Researcher: The target is a cytoplasmic protein from the Bacteroidota/Chlorobiota group, or possibly one domain of it. The binder is a nanobody, numbered sequentially rather than by an antibody scheme.

Target: MDKQILIDLVTKRMPFGKYKGKLLCDIPEHYLVWMHGQGFPEGKLGMWLHTLYEIRLNGLEDILRELRRNY

Starting nanobody: QVQLVESGGGLVQPGGSLRLSCAASGFTGLIFLLTPMGWFRQAPGQGLEAVAAINDVLDTIYYADSVKGRFTISRDNSKNTLYLQMNSLRAEDTAVYYCAASNKTDMTNPSEYKYWGQGTLVTVSS

Predicted starting complex, target first:
């Protein structure tokens, strides 16, 4: 498992859709839940969004937010 | 379902060493890496004391003043395992040691820890 994936979540932005331009870590939970129900996109973006969904399920968003402050 | 299981406790003479292990299961993917973990202890008639804690993502480590220089916390994220190396043990280190996992940045407050192991007894007998 690669810490770089977590760094990407706090530095990369959504490339399209309703939340285009928003930091991935800032995408609302309800949107991640909706995407989980219909399926995440293929490729790297899908992996990032699935990881965010799991982070939210485990209540770890505060750790991720604190990591963001280093970037 | 997250489970934490401690091992490695036992009886040891003052000045001796022990290594505690905490096997974590039920963590998925990067979640274990992101999860702060720590060791707490409780001596008879005492409250819980934070002994050491680690957050690999934030590169932060906490040690209680009473154990600095003697104890070393570490984790192996490939094995989902937390360790406590205890050297130069003293009678006052006698306690039940608990492994715990948090979802908060404050690593020293036991009320911030959501998952707890059953504990492993360490007895340092002169």
């Amino acid at each position: 498992m690669d810490k770089q994936i977590l760094i990407d979540l706090v530095t990369k932005r959504m490339p399209f859709g309703k939340y285009k331009g928003k930091l991935l870590c800032d995408i609302p939970e309800h949107y991640l839940v909706w995407m989980h129900g219909q399926g995440f996109p293929e490729g790297k973006l899908g992996m990032w969004l699935h990881t965010l969904y799991e982070i939210r399920l485990n209540g770890l968003e505060d750790i991720l937010r604190e990591l963001r402050r280093n970037y | 379902q997250v489970q934490l299981v401690e091992s490695g406790g036992g009886l040891v003479q003052p000045g001796g060493s022990l290594r505690l292990s905490c096997a974590a299961s039920g963590f998925t993917g990067l979640i274990f890496l992101l999860t702060p973990m720590g060791w707490f202890r409780q001596a008879p008639g005492q409250g819980l004391e934070a002994v050491a804690a680690i957050n690999d993502v934030l590169d932060t480590i906490y040690y209680a003043d009473s154990v600095k220089g003697r104890f070393t916390i570490s984790r192996d994220n490939s094995k989902n395992t937390l360790y406590l190396q205890m050297n130069s043990l003293r009678a006052e280190d006698t306690a039940v040691y608990y492994c715990a996992a948090s979802n908060k940045t404050d690593m020293t407050n036991p009320s911030e820890y959501k998952y707890w192991g059953q504990g492993t007894l360490v007895t340092v007998s002169s």

Where is the site?

Modeller: It is mostly helical, combining the target's N-terminal M1, K3 and L6 with a stretch from T51 to L67. All structures and binding changes here are computed, not measured.

Researcher: Take L33Y+N55Q. In CDR1, L33 rests against target K3 and L6; in CDR2, N55 grazes target I63. In what direction, if any, would binding move?

Modeller: Upward, by prediction, so both mutations carry forward. Y33 keeps those contacts and adds target M1, while Q55 still only grazes target I63. The larger ring plausibly covers more surface, though the two mutations aren't tested separately.

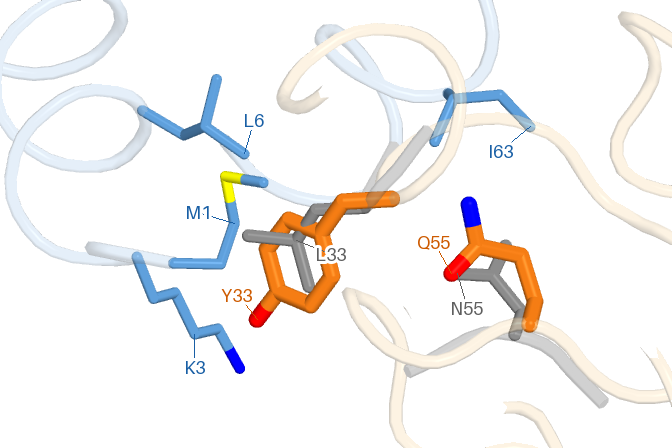
L33Y+N55Q beside target M1, K3, L6 and I63, with old side chains gray, new ones orange and target residues blue. Each close-up shows one of several predicted models, with close polar atoms joined by dashes; the text follows the consensus of the predictions, so the two can differ.

Researcher: P110, in CDR3, has no lasting target contact. What's the likely effect of P110A?

Modeller: Likely no real change. Alanine makes no lasting contact either, which probably explains it. The best design so far keeps proline.

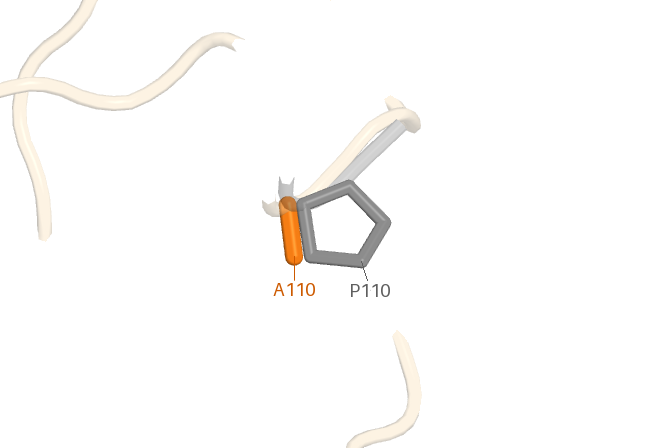
P110A, with no target residue near enough to draw.

Researcher: In CDR1, I31 lies against target E54, I55, N58 and L60, and Y33 against target M1, K3 and L6. Would one anticipate I31V+Y33S binding less well than the best design so far?

Modeller: Yes, weaker binding is anticipated. V31 retains only target N58, and S33 just brushes target M1. Both side chains seem too short to cover their patches.

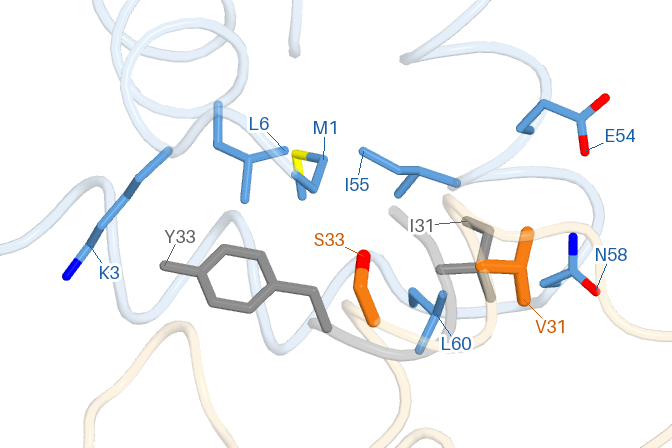
I31V+Y33S with target M1, K3, L6, E54, I55, N58 and L60.

Researcher: Y33Q+Q55W replaces that same tyrosine and the glutamine grazing target I63. Which way, if any, would binding move?

Modeller: Sharply downward, in the prediction. The mutant has no reliable placement on the target, so contacts can't explain the loss.

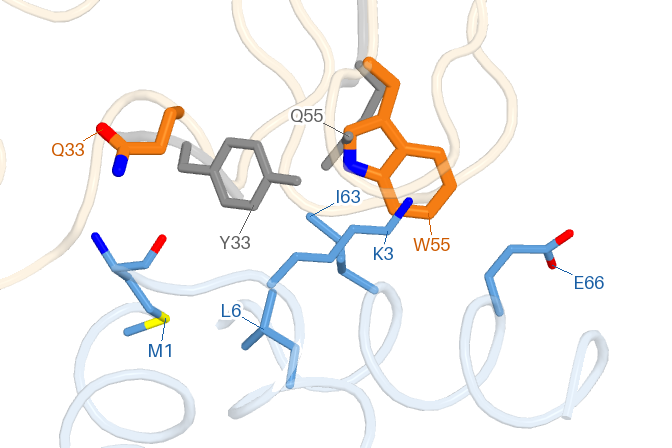
Y33Q+Q55W with target M1, K3, L6, I63 and E66.

Researcher: Consider L30A+I31T+V57T+D59N. In CDR1, L30 touches target M1 and L6, and I31 its patch from E54 to L60. In CDR2, V57 touches target L6 and L67 and makes a backbone hydrogen bond to target K3, which also forms a salt bridge with binder D59. What's the likely effect?

Modeller: Likely a large loss in binding. A30 keeps only target L6, T31 keeps target E54 and I55, and T57 barely reaches the target. Neutral N59 loses the salt bridge, and another, between binder K104 and target D62, also disappears. Reduced hydrophobic contact and lost charge pairing may both contribute.

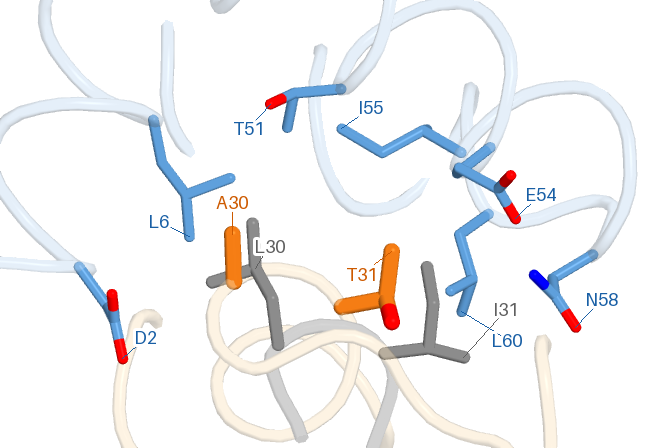
I31T and L30A with target D2, L6, T51, E54, I55, N58 and L60.

Researcher: I31N alone changes the residue lying on target E54, I55, N58 and L60. Would one anticipate weaker binding?

Modeller: Yes, much weaker binding is anticipated. N31 holds only target N58 and L60, and binder L30 and Y33 both leave target M1. Asparagine is near isoleucine in size but polar, suggesting that this patch prefers a hydrophobic partner.

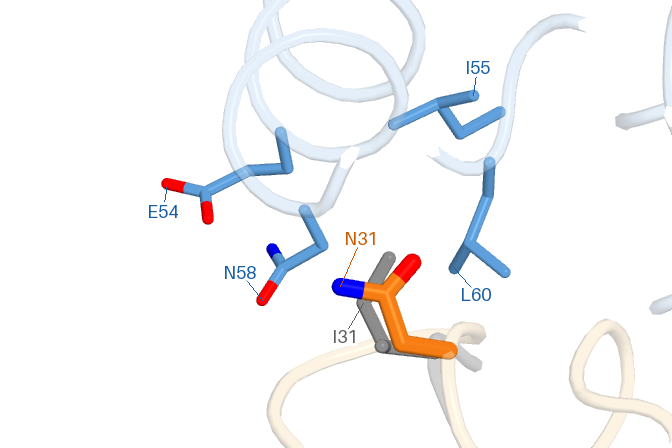
I31N with target E54, I55, N58 and L60.

Researcher: Y33F+V57A+L58I+S102R alters Y33 and V57, both on target K3 and L6. It also changes CDR2's L58, on target I63, E66 and L67, and CDR3's S102, which skims target L60. Where would binding go?

Modeller: Far downward, by prediction. No dependable bound arrangement emerges, so I can't trace the loss to a contact or to one mutation.

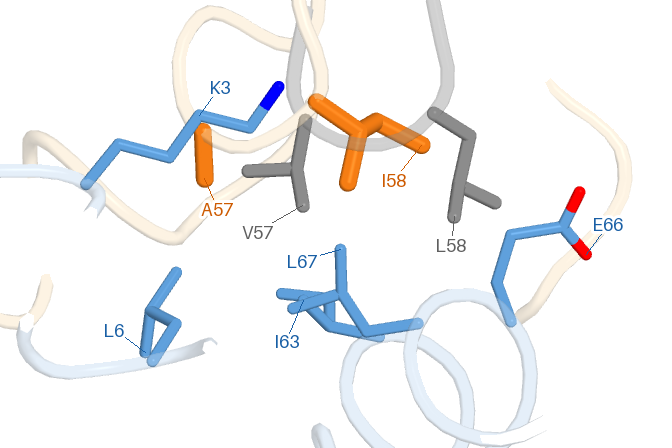
L58I and V57A with target K3, L6, I63, E66 and L67.

Researcher: What's the likely effect of G29M+I31Y+L34V+K104Y? In CDR1, G29 has no stable contact, I31 occupies its usual patch, and L34 meets target L6, I55, L60 and I63. CDR3's K104 pairs with target D62.

Modeller: Likely a loss in binding. M29 brushes target M1, Y31 keeps only target L60, V34 loses target I55, and Y104 rests on target D62 without a salt bridge. A ring may fit poorly at 31 and valine may fall short at 34, but neither is isolated.

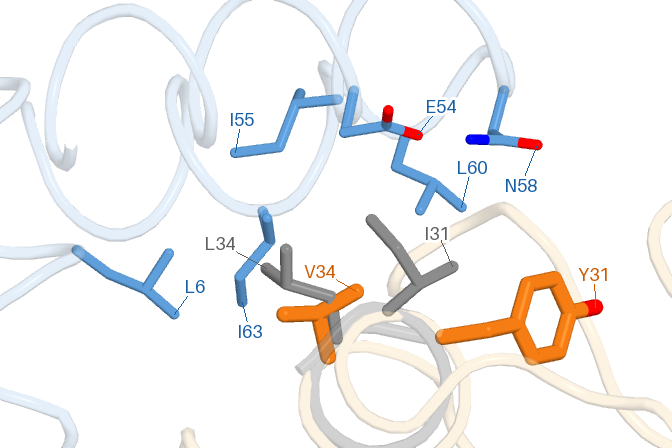
L34V and I31Y with target L6, E54, I55, N58, L60 and I63.

Researcher: In G29S+T35K+K104G+M107L, G29 and CDR3's M107 start without stable contacts, CDR1's T35 skims target L60, and K104 pairs with target D62. Would one anticipate weaker binding?

Modeller: No, one would anticipate better binding, and all four mutations carry forward. K35 settles against target L60, perhaps using the hydrocarbon part of its long side chain. G104 only grazes target I63, while S29 and L107 make no stable contact. The salt bridge appears dispensable in this combination, though no single mutation can take the credit.

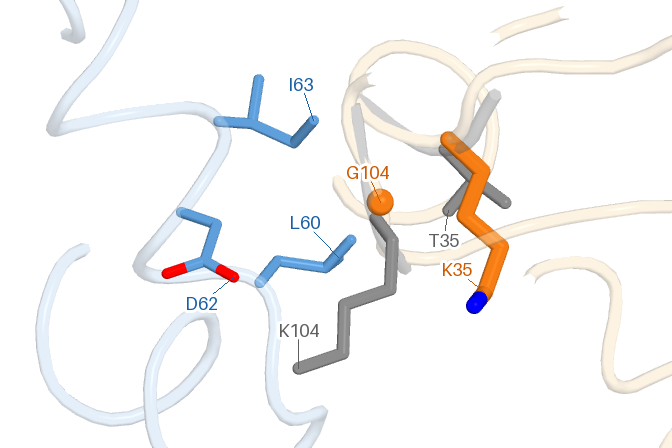
K104G and T35K with target L60, D62 and I63.

Researcher: Binder L30 now sits against target M1, T51 and E54, and CDR1's P36 against target I63. In what direction, if any, would L30V+P36V move binding?

Modeller: Steeply downward, by prediction. V30 keeps only target M1, and V36 has no lasting contact. Binder K35 leaves target L60, and binder N103 loses its hydrogen bond to the backbone of target G59. Shorter reach at 30 or an altered loop shape could be responsible.

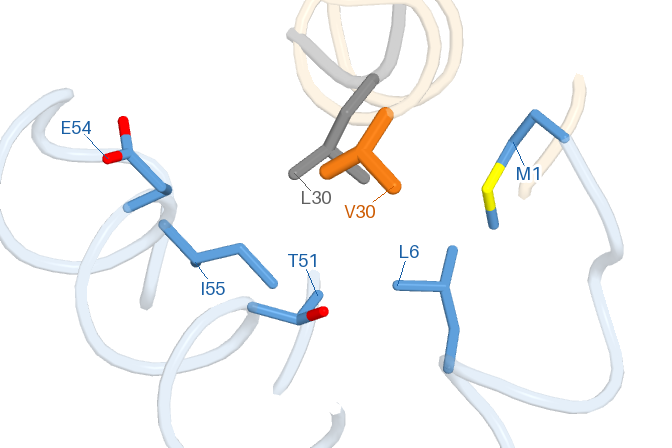
L30V with target M1, L6, T51, E54 and I55.

Researcher: T28K+L30G changes that leucine along with CDR1's T28, which touches and hydrogen-bonds to target E54. What's the likely effect?

Modeller: Likely a large loss. K28 forms a salt bridge with target E54, but G30 scarcely reaches target M1, and binder Y33, L34 and K35 lose target L6, I63 and L60, respectively. Glycine removes hydrophobic bulk and may loosen the loop, which the new charge pair apparently doesn't offset.

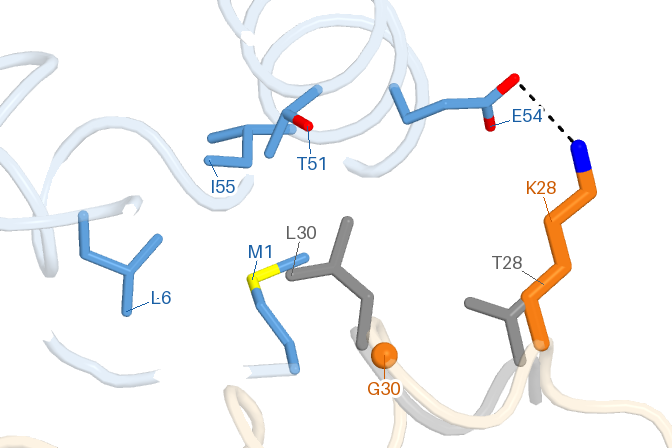
T28K+L30G with target M1, L6, T51, E54 and I55.

Researcher: Y33S alone replaces the ring on target M1, K3 and L6. Would one anticipate it binding less well than the best design so far?

Modeller: Yes, far weaker binding is anticipated. S33 merely brushes target M1, while binder L34 loses target I63 and binder V57 loses target L67. This suggests that a large side chain here helps seat other residues too.

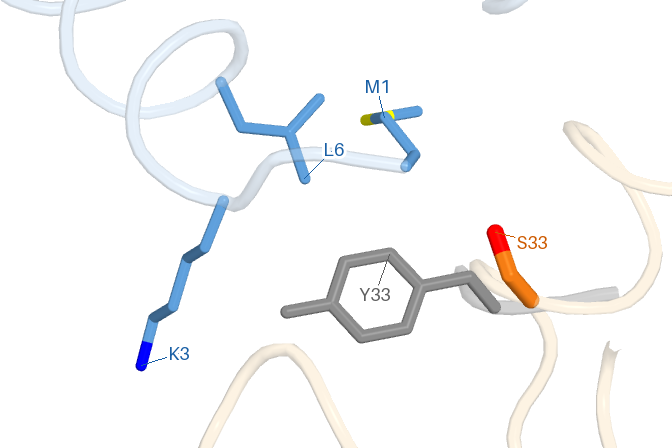
Y33S with target M1, K3 and L6.

Researcher: Take L30K+I31H+Y33M+T105R. Binder L30 and Y33 share target M1, I31 touches target E54, N58 and L60, and CDR3's T105 touches target E66. Which way would binding move, if at all?

Modeller: Strongly downward, in the prediction. There is no trustworthy bound structure to read contacts from. Putting polar or charged groups at 30 and 31 is one possible cause.

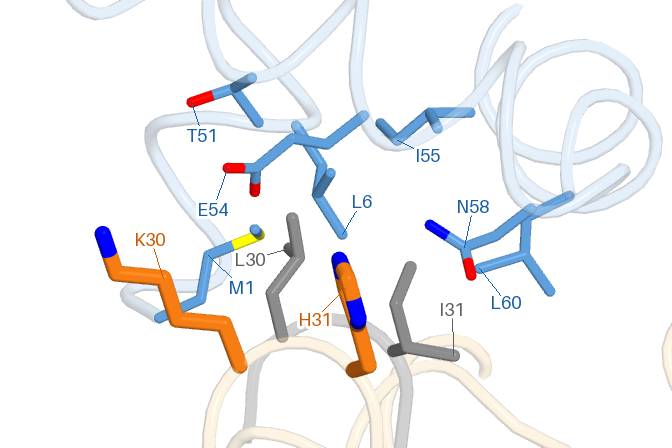
I31H and L30K with target M1, L6, T51, E54, I55, N58 and L60.

Researcher: I31Y+K35V changes that isoleucine and the lysine on target L60. What's the likely effect?

Modeller: Likely a large loss. Both new residues touch target L60, and Y31 keeps target N58 but loses E54. Binder P36 leaves target I63, and binder N103 loses its hydrogen bonds to the target backbone at N58 and G59. The ring may disturb that neighbourhood, although K35V could also contribute.

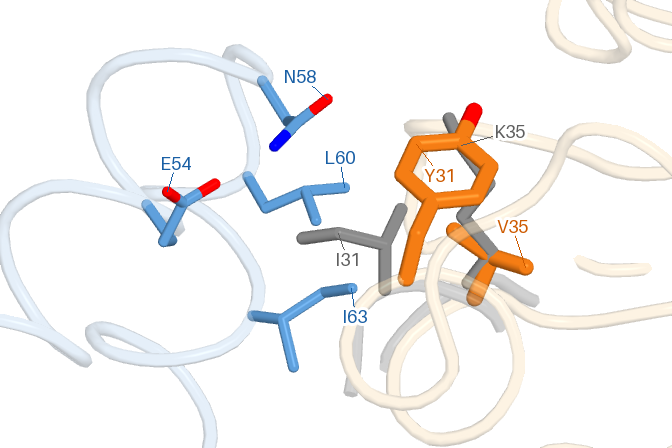
I31Y+K35V with target E54, N58, L60 and I63.

Researcher: P36T replaces the proline resting on target I63. Would one anticipate weaker binding?

Modeller: No, better binding is anticipated, and the mutation is kept. T36 only grazes target I63, binder Q55 now sits against that residue, and binder L30 loses target E54. These contacts don't clearly explain the gain. The loop may settle differently, but the poor result for L30V+P36V leaves open whether simply removing proline helps.

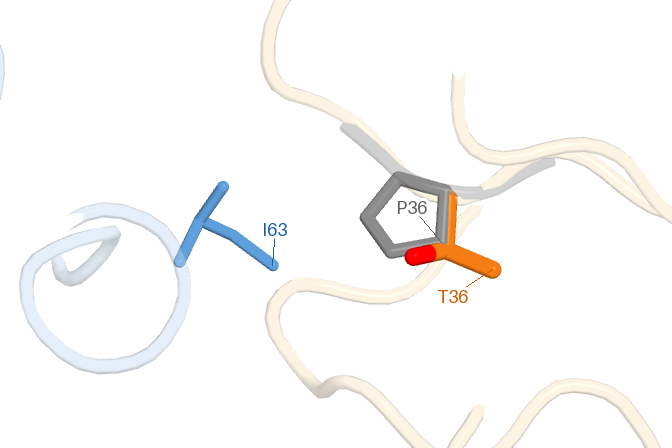
P36T with target I63.

Researcher: CDR3's N103 hydrogen-bonds to the backbone of target N58 and G59 and lies against target G59 and L60. In what direction, if any, would N103Y move binding?

Modeller: Far downward, by prediction. Y103 touches target N58 and L60, but the hydrogen bonds vanish. A compact amide probably suits this stretch of backbone in a way a bulky ring cannot.

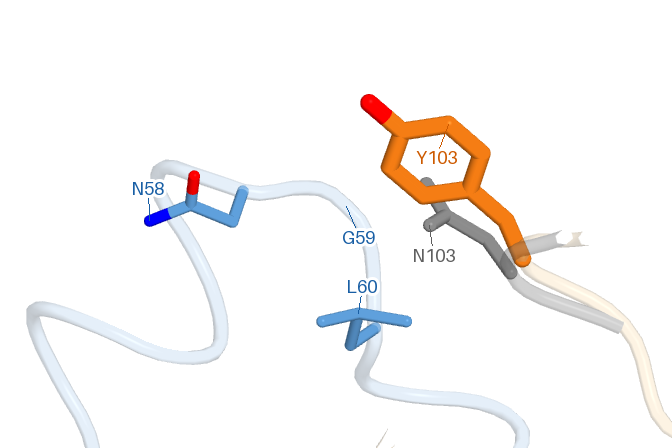
N103Y with target N58, G59 and L60.

Researcher: Which design is best overall?

Modeller: The one carrying G29S+L33Y+T35K+P36T+N55Q+K104G+M107L. It is predicted to bind far better than the start, with a confidently modelled interface.

Its sequence: QVQLVESGGGLVQPGGSLRLSCAASGFTSLIFYLKTMGWFRQAPGQGLEAVAAIQDVLDTIYYADSVKGRFTISRDNSKNTLYLQMNSLRAEDTAVYYCAASNGTDLTNPSEYKYWGQGTLVTVSS

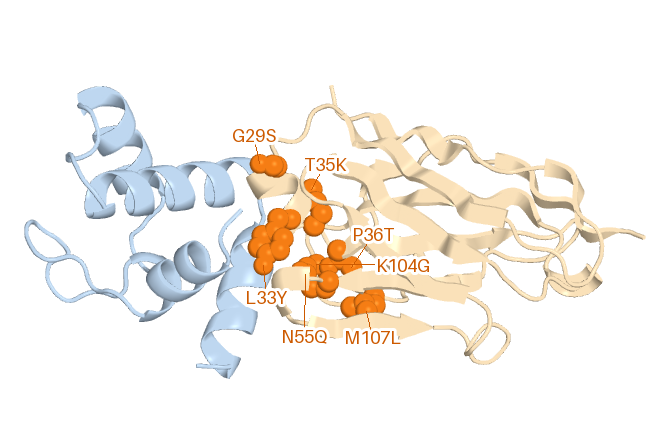
The final complex, with the target pale blue, the binder pale orange and side chains that differ from the start as orange spheres.

Researcher: What does this target want from a binder?

Modeller: The predictions favor a closely fitted hydrophobic CDR1: L30 on target M1 and T51, I31 on target N58 and L60, a large residue such as Y33 across target M1, K3 and L6, and L34 among target L6, I55, L60 and I63. They also favor threonine over proline at binder position 36, and N103's amide against the target backbone.

The preferred design retains V57 and L58 against target L67, D59 paired with target K3, and T105 on target E66, although none is tested alone. Single mutations give the clearest support at binder positions 31, 33, 36 and 103.

The predictions argue against a polar residue at 31, a tiny one at 33 or a ring at 103. Less directly, they disfavor shortening L30 or placing a ring at 31. Preserving hydrophobic fit and hydrogen bonds to the target backbone appears to matter more than salt bridges to target E54 or D62.